The target is a polymerase nucleotidyl transferase domain-containing protein from Geoalkalibacter, possibly just one domain of it. Its site combines an exposed strand near the N-terminus, a neighbouring hydrophobic surface on helices and strands, and several charged residues.

Target sequence: MTTKILDQSRPAKSILDCSKQEIEDFLREKLIRHGVKEAYIFGSYAQNKLTMWSDLDLLIVTESQQSFIERPRQFFDLLDLGIPIDILVYTPEEFQKLRHSDSGFWRSFQENHLRIL

Starting 64-residue minibinder: RRRYLLYDEDGDRPLWLIGGPLADHIEAFRDGEPSEEDEEKFRALFPNDADFERFRRLIREARQ

All structures and outcomes here come from computation, and no affinity has been measured. Each design makes one substitution in the binder and is compared with the running best, initially the starting sequence.

What does A62->R do near the end of the binder's third helix?

Prediction: The modelled interface deteriorates. Arginine keeps alanine's contacts with target K4 and I5 and adds a backbone hydrogen bond to I5, but binder R13 loses its salt bridge to target E70. The long side chain may disturb the fit elsewhere.

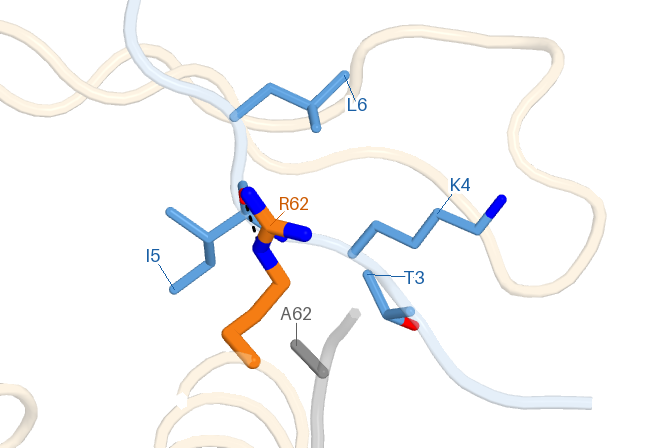
A62->R beside target K4 and I5, with the old side chain gray, the new one orange and target residues blue. Only one of the repeated predictions is pictured each time, with dashes for its possible hydrogen bonds; the text goes by what most predictions agree on, which may be fewer bonds.

How does E9->P fare in the loop after the binder's first strand?

Prediction: Predicted affinity decreases. Glutamate makes a backbone hydrogen bond with target T2 and a salt bridge with K4. Proline touches both residues but makes neither bond, and its lack of a backbone NH probably interrupts the pairing.

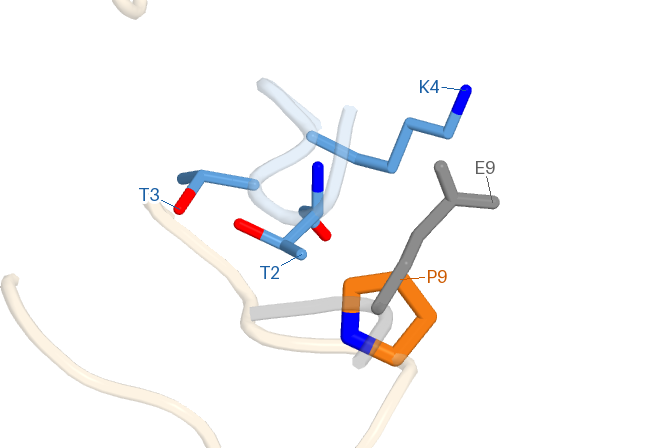
E9->P with target T2, T3 and K4.

What follows from L6->A in that first strand?

Prediction: The modelled interface deteriorates. Leucine rests against target T3 and I69, whereas alanine only grazes the target strand. A methyl group seems too short to bridge strand and helix.

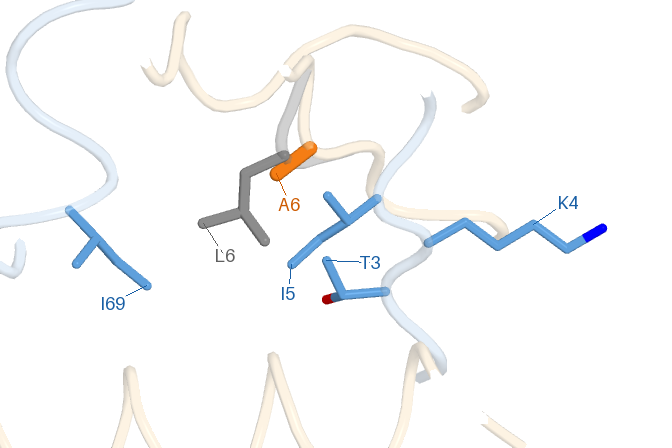
L6->A with target T3, K4, I5 and I69.

Does R54->H matter in the third helix?

Prediction: Predicted affinity is essentially unchanged. Arginine's hydrogen bond to target S67 and salt bridge to E70 give way to histidine packing against I69. The polar contacts appear replaceable.

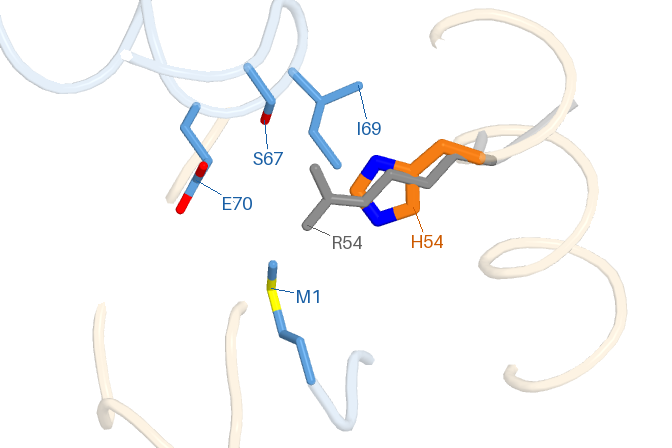
R54->H with target S67, I69 and E70.

What happens with L17->A in the binder's second strand?

Prediction: A decrease in predicted affinity follows. Leucine reaches target Q8 and L79, while alanine merely brushes F76, I85 and D86, probably leaving this largely hydrophobic spot underfilled.

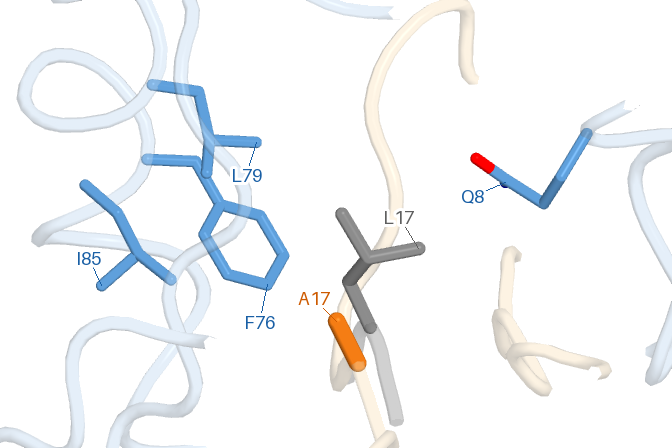
L17->A with target Q8, F76, L79 and I85.

How does the first strand respond to L5->K?

Prediction: The modelled interface deteriorates. Lysine retains the backbone hydrogen bond with target L6 and the contact with Q8, but loses leucine's packing against L6. A flexible, charged side chain may be a poor neighbour for that target leucine.

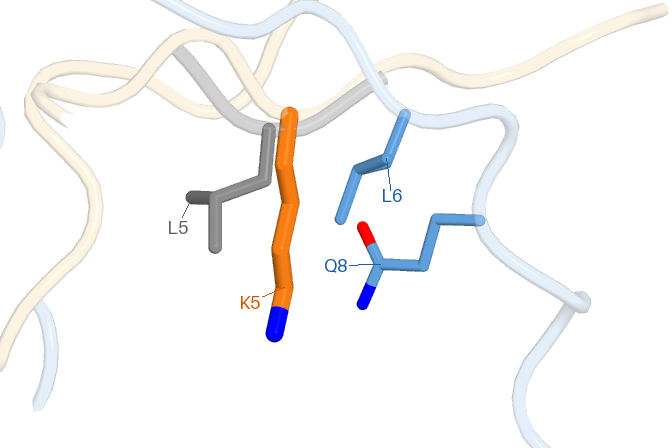
L5->K with target L6 and Q8.

What is the effect of R3->Y in the binder's opening loop?

Prediction: Predicted affinity decreases. Tyrosine preserves the contacts with target Q8, R10 and P84, but gives up arginine's salt bridges to D55 and D86 and its hydrogen bond to the I85 backbone. Although a like charge leaves the vicinity of R10, the ring apparently offers too little in exchange.

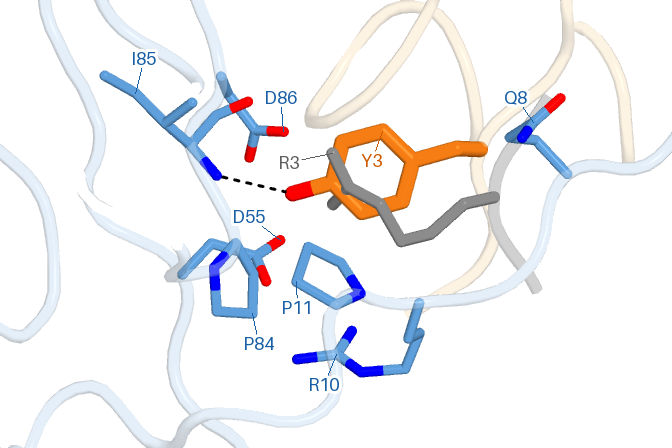
R3->Y with target Q8, R10, D55, P84, I85 and D86.

Back in the third helix, what does A62->L do?

Prediction: The modelled interface deteriorates. Leucine touches target I5 but loses alanine's contact with K4. With both a charged and a hydrophobic replacement falling short, this position seems to prefer a small residue.

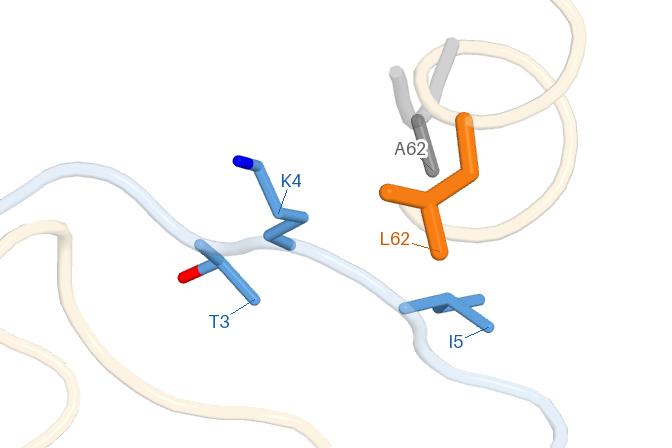
A62->L with target T3, K4 and I5.

How does R54->Y compare in the same helix?

Prediction: The modelled interface holds about level, so the starting sequence remains the running best. Tyrosine lies against target S67 and I69 and replaces the E70 salt bridge with a hydrogen bond. As with histidine, packing may offset the lost charge pairing.

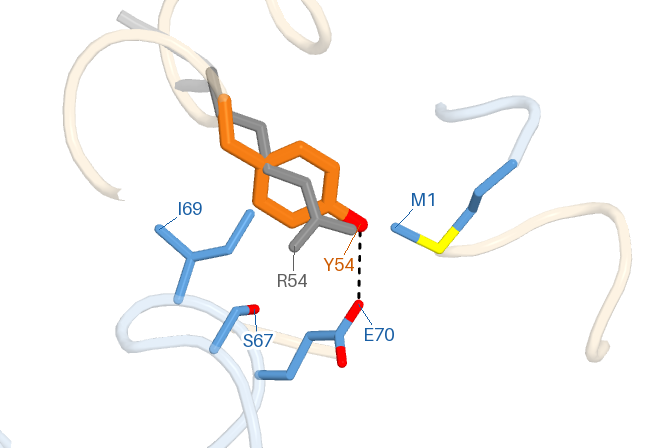
R54->Y with target S67, I69 and E70.

What comes of E9->V in the loop after the first strand?

Prediction: Predicted affinity increases, and this design becomes the running best. Valine gives up the salt bridge to target K4, yet keeps the T2 backbone hydrogen bond and adds T3 to its contacts with T2 and K4. Set beside proline, this suggests that backbone pairing matters more than charge, and branched valine suits an extended chain.

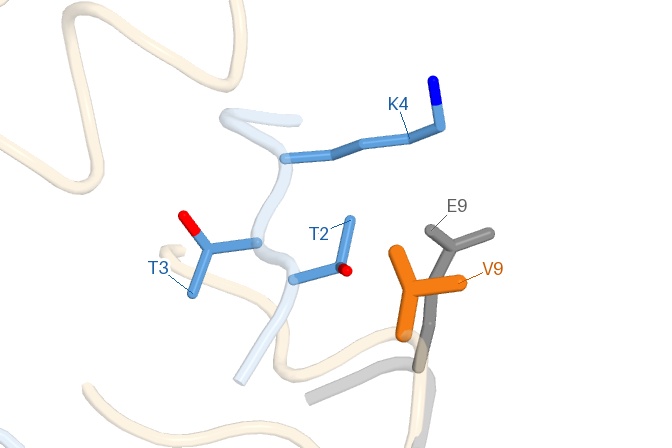
E9->V with target T2, T3 and K4.

With V9 in place, how does L5->G fare in the first strand?

Prediction: The modelled interface deteriorates sharply. The backbone hydrogen bond with target L6 survives, but packing against L6 and Q8 vanishes, and binder D10 loses its hydrogen bonds to target T2. Glycine's flexibility may also loosen the strand, which would explain a greater cost than with lysine.

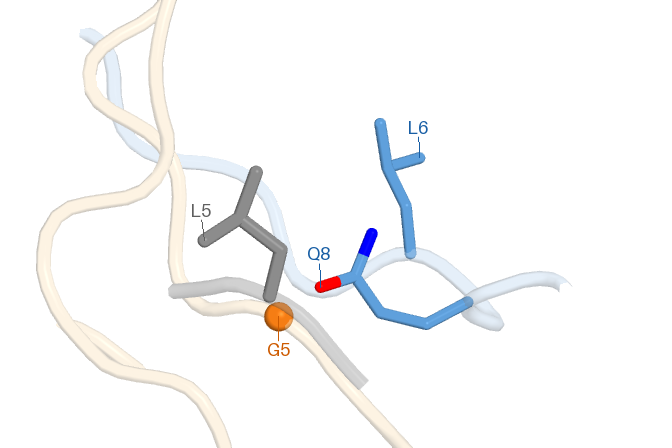
L5->G with target L6 and Q8.

What does F46->V do in the loop after the binder's second helix?

Prediction: There is a decrease in predicted affinity. Phenylalanine spans target F68 and I69 in the running best, whereas valine reaches only F68. The larger ring probably covers this hydrophobic pair better.

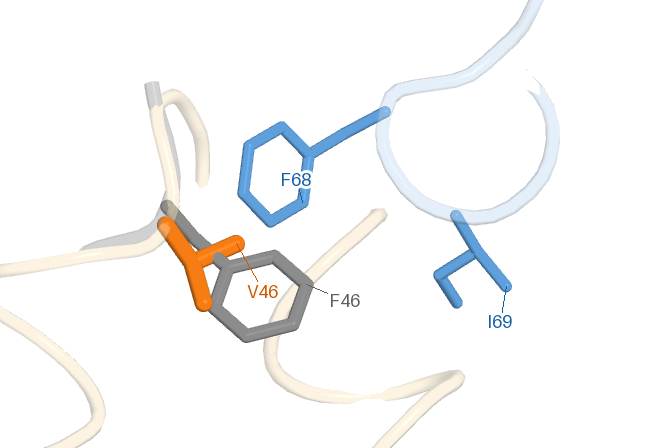
F46->V with target F68 and I69.

What about A44->E in the second helix?

Prediction: The modelled interface improves, and E44 joins V9 in the running best. Glutamate keeps alanine's backbone hydrogen bond to target W106, packs against S103 and F105, and hydrogen-bonds to the F105 backbone. Reach and a hydrogen-bond acceptor plausibly supply the gain, as no salt bridge forms.

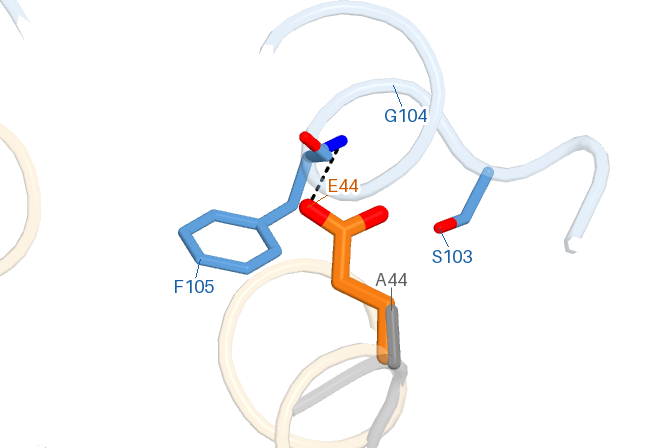
A44->E with target S103, G104 and F105.

How does the second strand take L15->Y?

Prediction: Predicted affinity decreases. Tyrosine retains leucine's contacts with target M1, E70 and R73, reaches I69 and hydrogen-bonds to T3. However, binder L6 loses target I69 and binder V9 loses target T3, so the ring may be displacing its neighbours.

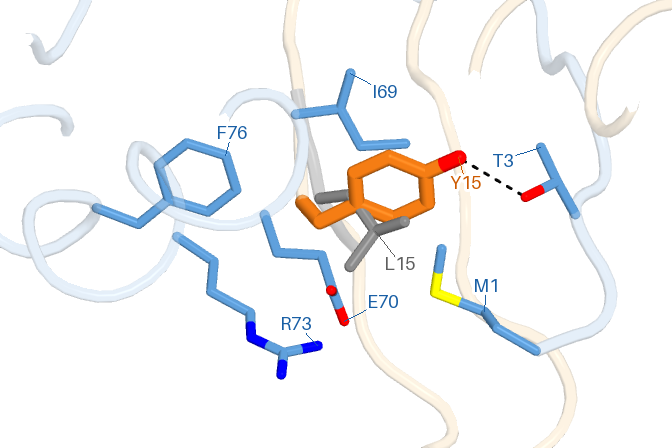
L15->Y with target M1, T3, I69, E70 and R73.

What does R3->W bring to the opening loop?

Prediction: Little changes in predicted affinity, and the running best keeps R3. Tryptophan loses the salt bridges to target D55 and D86 and the hydrogen bond to I85. It stays against R10 and P84 and adds packing on Q8, D55 and I85. Its broader ring may compensate where tyrosine's does not, though the two are tested in different backgrounds.

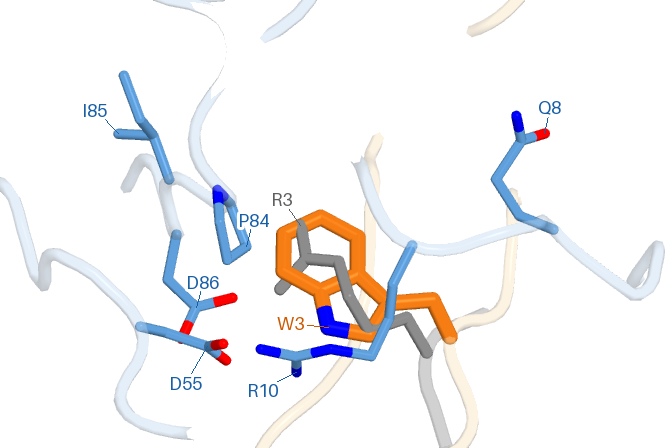
R3->W with target Q8, R10, D55, P84, I85 and D86.

What results from I59->Y in the third helix?

Prediction: The decrease in predicted affinity is large. Both side chains touch target I5, so the local contacts do not explain it. Binder E44 and L45 lose packing against target F105 and F68 respectively, hinting that the bulky ring shifts the binder's helices.

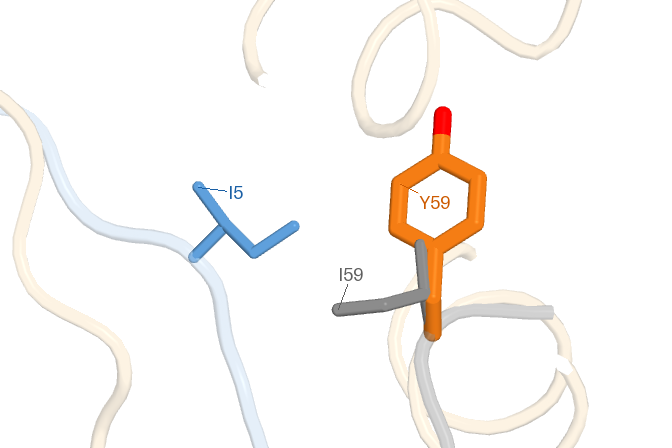
I59->Y with target I5.

The best design overall carries E9->V/A44->E. Its modelled interface improves on the start and is predicted with confidence.

Final sequence: RRRYLLYDVDGDRPLWLIGGPLADHIEAFRDGEPSEEDEEKFRELFPNDADFERFRRLIREARQ

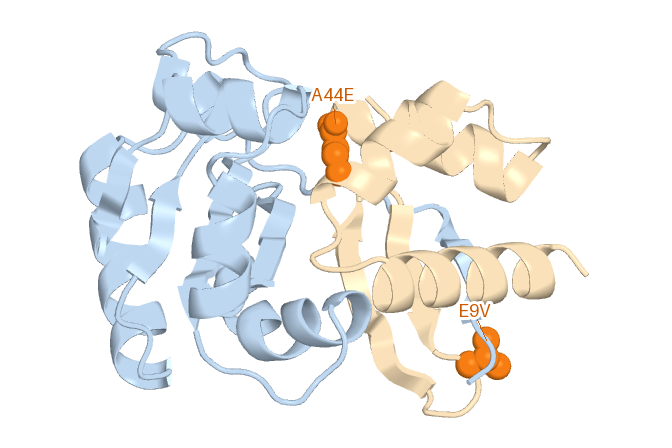
The final complex, with the target pale blue, the binder pale orange and the side chains at binder positions 9 and 44 as orange spheres.

The predictions favor a binder that pairs its backbone with the target's N-terminal stretch, through binder positions 3, 5, 7 and 9 facing target Q8, L6, K4 and T2. Valine is preferred at 9 and leucine at 5. On the hydrophobic surface, they favor binder L6 and F46 against target I69, and binder L17 against target L79. Binder W16 also lies in this region, although no design tests it. Glutamate at binder position 44 extends the interface to the backbone of target F105.

Salt bridges appear more negotiable. Binder position 3 accepts arginine or tryptophan near target D55 and D86, and position 54 accepts arginine, histidine or tyrosine. The predictions argue against proline at 9, lysine or especially glycine at 5, and smaller side chains at 6, 17 and 46. They also favor keeping binder L15, I59 and A62 over bulkier replacements, and avoiding tyrosine at 3.